User: What chemical problem does this site on a bacterial DUF4296 domain-containing protein pose for a nanobody?

The target sequence: MWQRSALIALCAVLLAACSGSDDRFVETYTDILVVRMSQRDSTDGNRQVQDVLAKHGYSEEAFRREFIERARDPERLRTLLDTARARALRHVELKAKLQQSNRQR

The starting nanobody: EVQLVESGGGLVQPGGSLRLSCVGSGRTFSYLLMGWYRQAPGQEPEFLARIISSGRTYYADSVKGRFTISRDLAKSTVYLQMDYLKPEDTAVYYCNAIDMYSFEEAWGQGTQVTVSS

Predicted structure:
């Protein structure tokens, strides 16, 4: 029940908060969070984050600048970070569930 | 890897004050995007305050004028000064950091704050 309500609210927040370059920022940070949640080795994790940045057309410096720029509006930044976190958690949970299903045959 | 440890929670009467501390290790502290959150039983986590690398601060409307975030870079510590505490402030308080070089996120274990007469 509350899970469905959270999903609806999250979708509405995504539409309201993600406009133009915010979509790219949120997608990029979501992928970074998935790497960090999935990869415990910091060396491999750091390399995978570089691959994520390159995939989305960012240098490290450019992506860091995106954070600093958005920190000027703390409510907007908070929304984007929470959106990325929620999406990353859902991605990791679905991946783990699929892996368990494949093993329990 | 950034590690965070909160302290300073406890029991306090309404109208009282507490100062929470969050000690960080493993990374140069001035390059962290730091924040405080709280979670009451049965509630979603709530953002309270953030301090960014430049030292600029931001607050949720619910705590503006009562809570103050600050930091001491030499001690690798971020603080949350909480004044005029109300029963509604009862929650577990969490410190959060995002490393602006690795984009790694860290959370502390939390410290309990209880405001009760």

Model: The site is mostly helical and mixes hydrophobic residues, including I32, F63, F67 and I68, with arginines such as R36, R64, R72 and R78. A binder has to cover greasy surface while accommodating positive charge. Structures and binding changes here are computed, not measured. Numbering runs sequentially along each chain, without an antibody scheme.

User: The first round combines Y59E in CDR2 with F103W in CDR3. Binder Y59 has no steady contact, while F103 rests against target I32, F63, R64 and F67. Is this a weaker binder?

Model: Yes, it is predicted to be weaker, and no reliable pose emerges. Tryptophan may be too bulky for that hydrophobic patch, though the new glutamate could also be responsible. The starting design remains the incumbent.

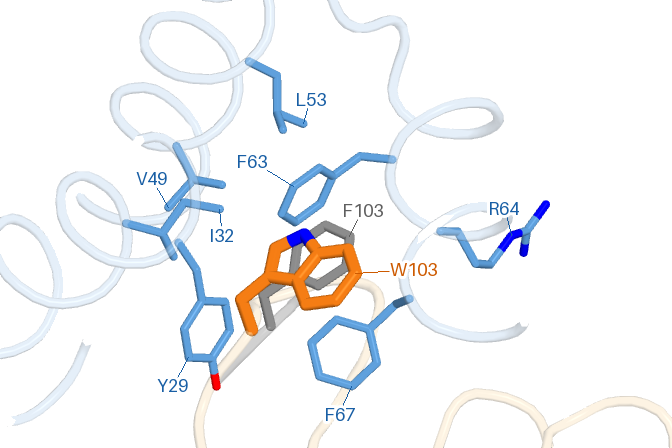
F103W beside target Y29, I32, F63, R64 and F67, with the old side chain gray, the new one orange and target residues blue. Only one of the repeated predictions is pictured each time, with dashes for its possible hydrogen bonds; the text counts only contacts that most of the models share.

User: Consider R56S in CDR2 with Y101F in CDR3. Binder R56 makes no lasting contact, and Y101 lies against target R64. Does the pair raise, lower or preserve binding?

Model: It raises predicted binding greatly and becomes the incumbent. Binder S56 has no steady contact either, and F101 only grazes target R36, E60 and R64, so contacts don't explain the gain. Shedding positive charge might help against this arginine-rich site, but neither substitution is tested alone.

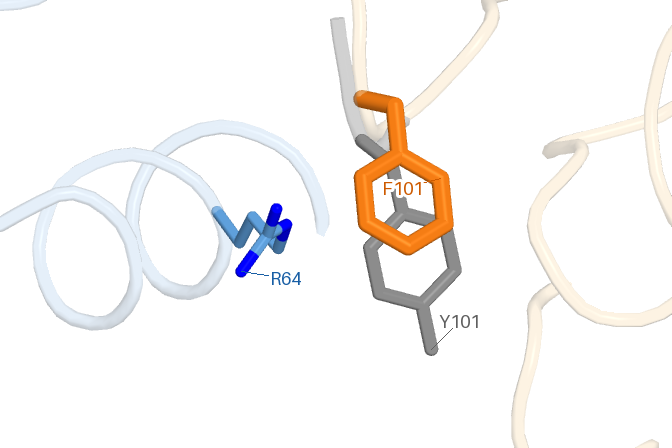
Y101F near target R64.

User: Binder L33, in CDR1, packs against target F67. How does L33D stack up against the incumbent?

Model: Far behind in the prediction, with no dependable pose. Aspartate probably removes hydrophobic packing and puts a charge against the ring, where it is costly to bury.

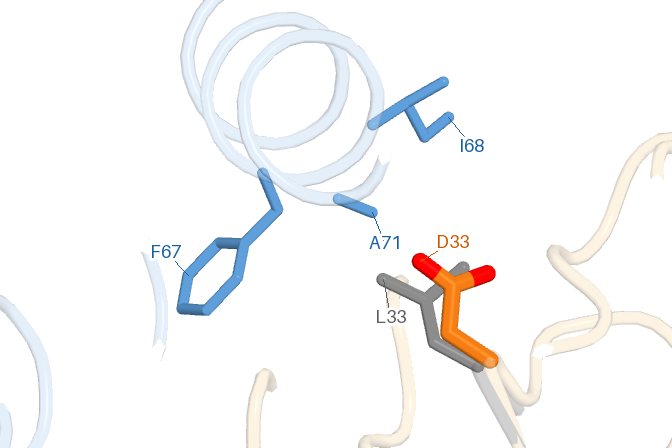
L33D overlaid on the incumbent's pose, with target F67, I68 and A71.

User: I'm deciding whether to order S102P with E104V, both in CDR3. Binder S102 has a backbone hydrogen bond to target R36, and E104 a salt bridge to it. Better or worse?

Model: Much worse, by prediction, and the binder's placement is uncertain. Proline constrains the backbone and valine cannot pair with arginine, so either could loosen the hold on target R36.

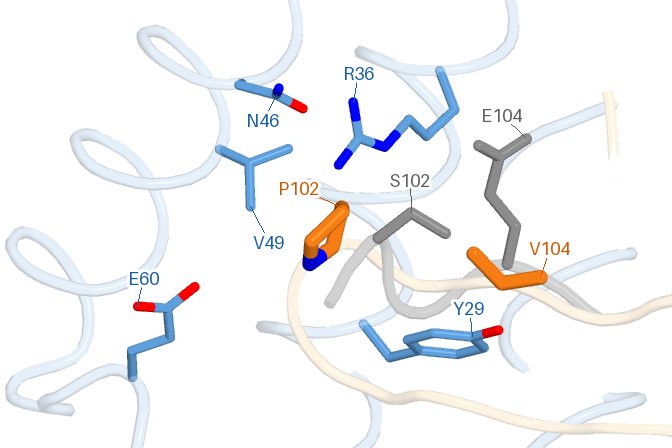
S102P and E104V overlaid on the incumbent's pose, with target Y29, R36 and N46.

User: Binder Y31, in CDR1, has no consistent contact with the target. Would Y31F weaken binding?

Model: No, predicted binding is much stronger, and this becomes the incumbent. Binder F31 also makes no steady contact, but its neighbor L32 now packs against target R64, F67 and I68, while binder M100 leaves target F67. Losing the hydroxyl may help indirectly, by letting CDR1 settle differently.

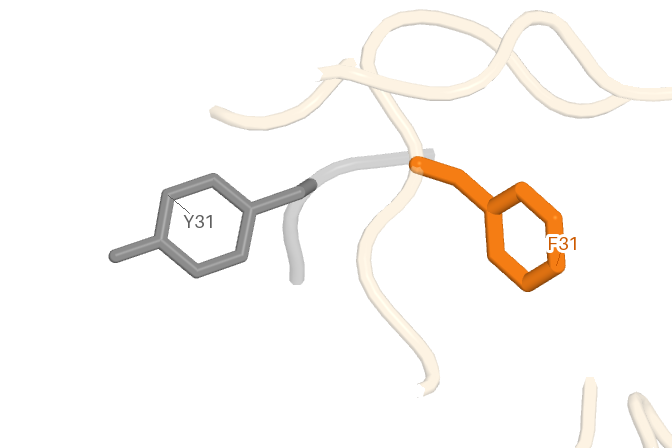
Y31F, with no target residue close enough to be drawn.

User: Binder Y58, in CDR2, leans on target R72. Does Y58W raise, lower or preserve binding?

Model: It roughly preserves predicted binding, so the incumbent keeps its tyrosine. Tryptophan leans on the same arginine, suggesting that either ring offers it a suitable flat face.

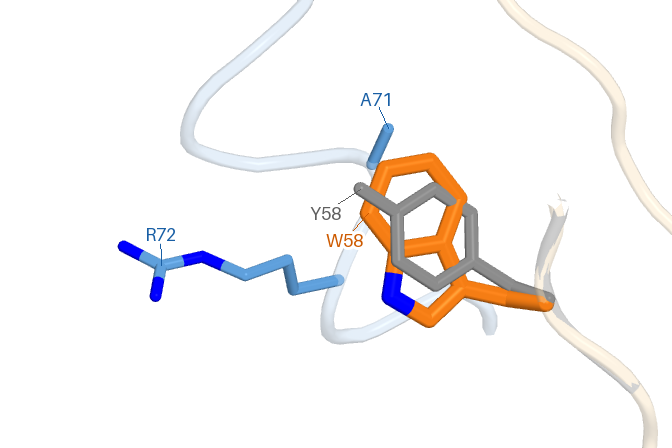
Y58W beside target A71 and R72.

User: In CDR3, M100 packs against target R64 and hydrogen-bonds to it through the backbone, as S102 bonds to target R36. How does M100V with S102F compare?

Model: It is predicted to trail far behind, without a credible pose. Branched valine lacks methionine's reach, and phenylalanine is much larger than serine. Either might displace the loop's backbone.

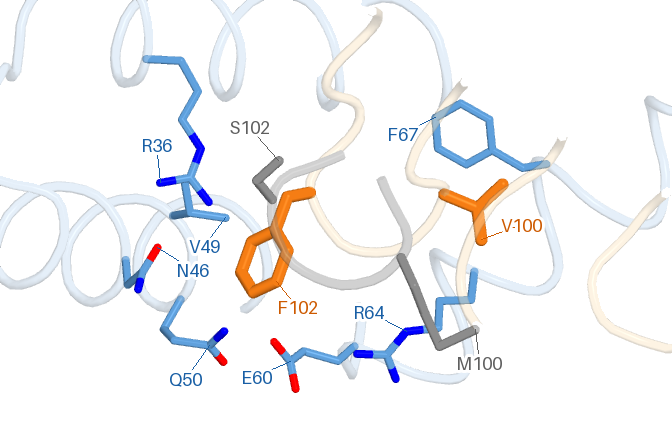
M100V and S102F overlaid on the incumbent's pose, with target R36, R64 and F67.

User: Binder E104 packs against target R36 in the incumbent. If I order E104D, do I get better or worse binding?

Model: Expect far worse binding, with no well-defined pose. Aspartate keeps the charge but is a carbon shorter, which suggests that reach matters here and an acid alone is insufficient.

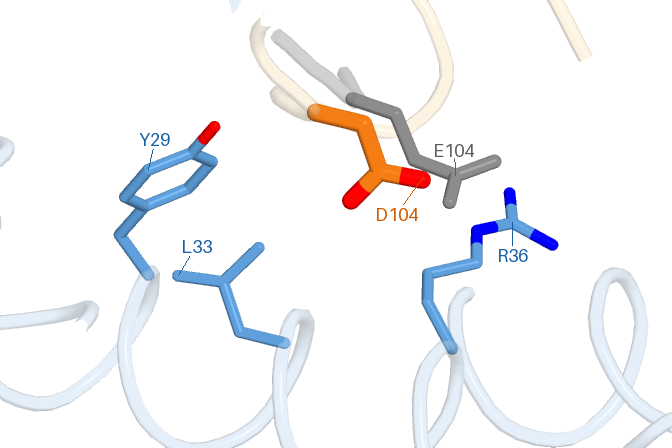
E104D overlaid on the incumbent's pose, with target Y29, L33 and R36.

User: Binder I52, in CDR2, touches target I68, and F101 brushes target R36, E60 and R64. Do I52L and F101Y together make a weaker binder?

Model: Yes, a much weaker one in the prediction. Binder L52 only skims target A71, and Y101 skims target E60. Binder L32 loses its packing, and M100 returns to target F67. Altered branching or the restored hydroxyl could be unsettling the loops.

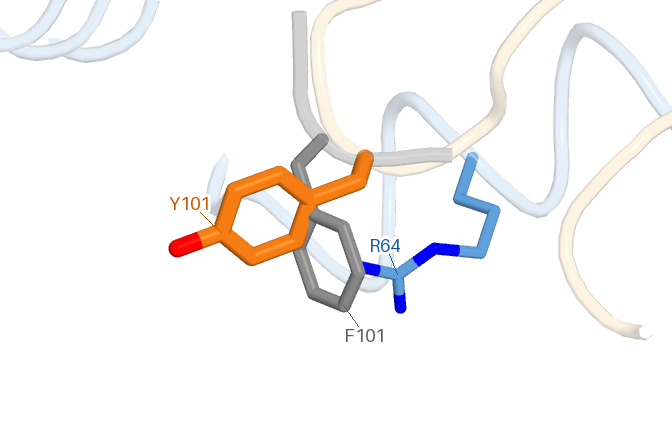
F101Y near target R64.

User: Consider F101K with S102E, replacing the binder's lightly touching ring and the serine bonded to target R36. Is binding raised, lowered or preserved?

Model: Lowered sharply, according to the prediction, and no trustworthy pose remains. Lysine might be repelled by target R36 and R64, or glutamate might crowd the serine's place.

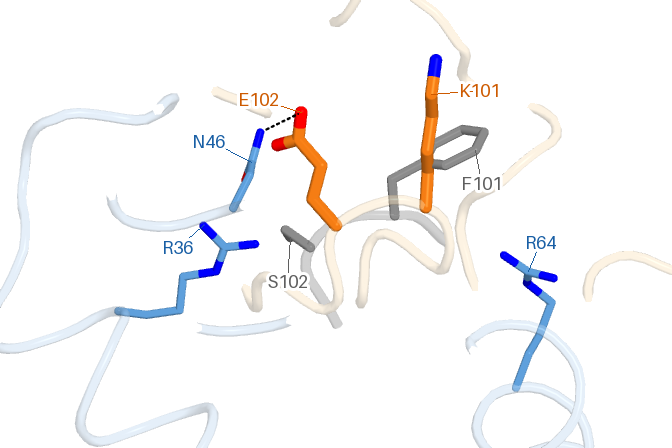
F101K and S102E with target R36, N46 and R64.

User: Binder M100 holds target R64, and E105, also in CDR3, now forms a salt bridge with target R78. Where does M100F with E105A stand against the incumbent?

Model: Far below it in predicted binding, with the pose unresolved. Alanine cannot make the salt bridge, and a rigid ring may fit less well than methionine. Their shares can't be separated.

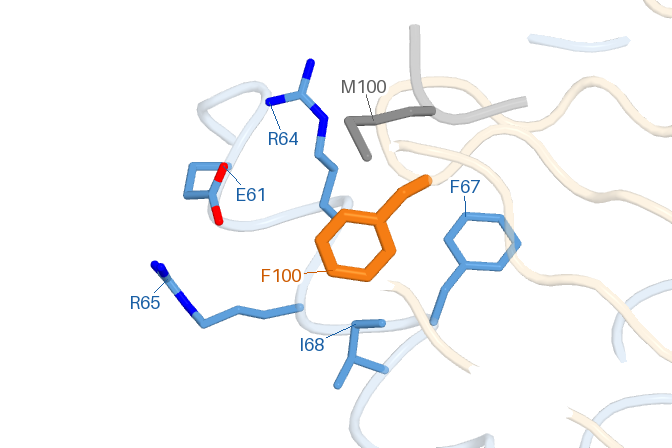
M100F overlaid on the incumbent's pose, with target R64, F67 and I68.

User: Suppose I order M100G with S102P, changing the residues whose backbones bond to target R64 and R36. Better or worse?

Model: Computed binding drops steeply, and no convincing pose appears. Glycine removes the packing side chain and loosens the backbone, while proline restricts it, so the loop may lose its shape.

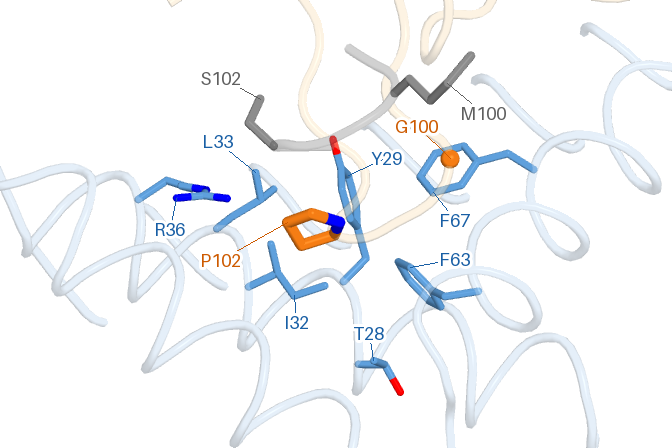
M100G and S102P overlaid on the incumbent's pose, with target I32, R36, F63 and F67.

User: Binder R50, in CDR2, rests on target A71, and E104 on target R36. Does R50S with E104Y weaken binding?

Model: Yes, greatly, in the prediction. Binder S50 has no steady contact, and Y104 hardly meets target R36. The pose shifts: binder F101 packs against target R64 and E105 pairs with target R85, but F103 loses its backbone hydrogen bond to target Y29. Either replaced side chain may have helped set the orientation.

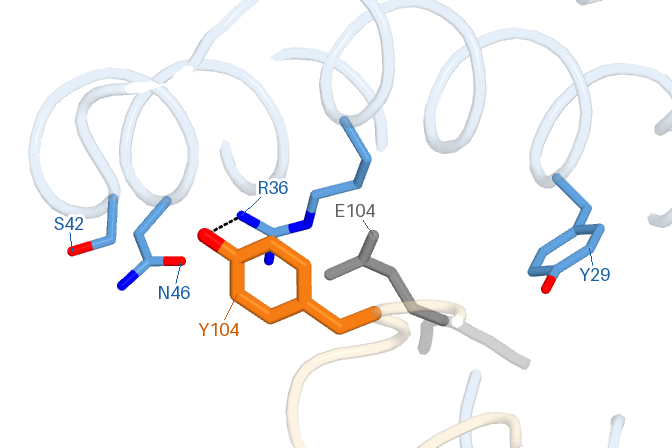
E104Y with target Y29, R36, S42 and N46.

User: Binder L32, in CDR1, nestles against target R64, F67 and I68. What does L32Y do to binding?

Model: It lowers predicted binding severely and leaves the pose in doubt. Tyrosine is probably too large, or too polar at its tip, for the space leucine fills.

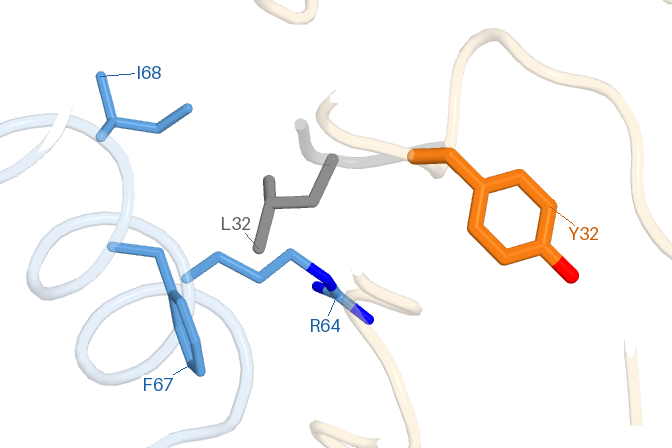
L32Y overlaid on the incumbent's pose, with target R64, F67 and I68.

User: How does Y58N, replacing the binder's ring against target R72, stack up?

Model: Far behind the incumbent, as modelled. Binder N58 touches target P74 instead, and E105 gains a salt bridge to target R85. Packing disappears between binder R50, I52 and M100 and target A71, I68 and R64, respectively. Since tryptophan is tolerated, a broad ring here probably steadies the wider interface.

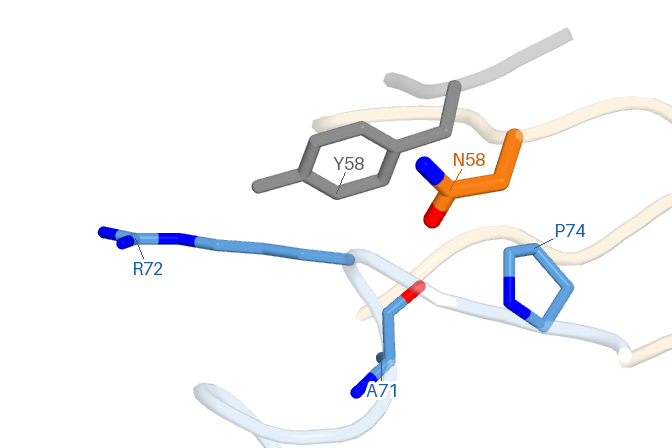
Y58N with target A71, R72 and P74.

User: Binder S53, in CDR2, just grazes target I68, and E105 pairs with target R78. Would ordering S53D with E105D buy better or worse binding?

Model: Much worse is the prediction, with no settled pose. One aspartate may bring charge too near a hydrophobic residue, and the other may fall short of the arginine.

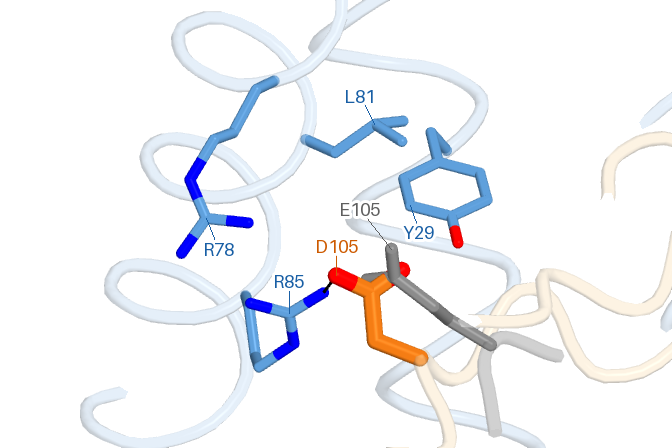
E105D with target Y29, R78, L81 and R85.

User: Which design is best overall?

Model: The one carrying Y31F, R56S and Y101F. It is predicted to bind far better than the start, with a confidently modelled interface.

Its sequence: EVQLVESGGGLVQPGGSLRLSCVGSGRTFSFLLMGWYRQAPGQEPEFLARIISSGSTYYADSVKGRFTISRDLAKSTVYLQMDYLKPEDTAVYYCNAIDMFSFEEAWGQGTQVTVSS

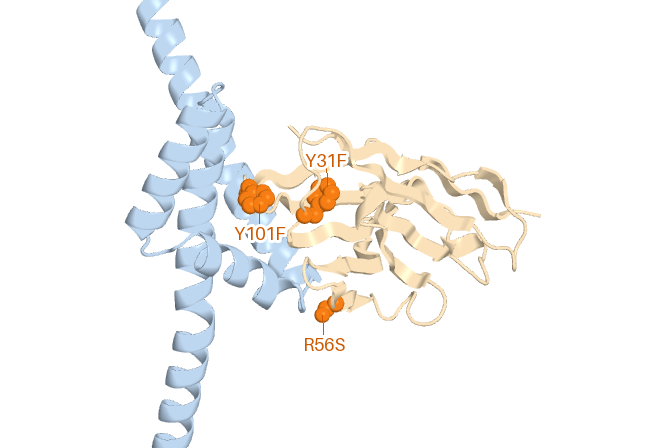
The whole final complex, target pale blue and binder pale orange, with side chains that differ from the start as orange spheres.

User: So what does this target want from a binder?

Model: The predictions favor hydrophobic cover around target F67, supplied by binder L32, L33, I98 and F103, with binder I52 on target I68. They favor an aromatic ring at binder position 58 against target R72, and glutamate's length at 104 against target R36. Away from steady contact, phenylalanine is preferred to tyrosine at binder position 31.

On evidence from paired substitutions only, they favor keeping binder M100 and S102, whose backbones bond to target R64 and R36, along with R50 on target A71 and E105 paired with target R78. Binder S56 and F101 are likewise supported only together.

The predictions argue against aspartate at binder position 33, tyrosine at 32, a small polar residue at 58 and a shortened acid at 104. Proline, glycine or added bulk in CDR3 also looks risky, though each appears only alongside another substitution.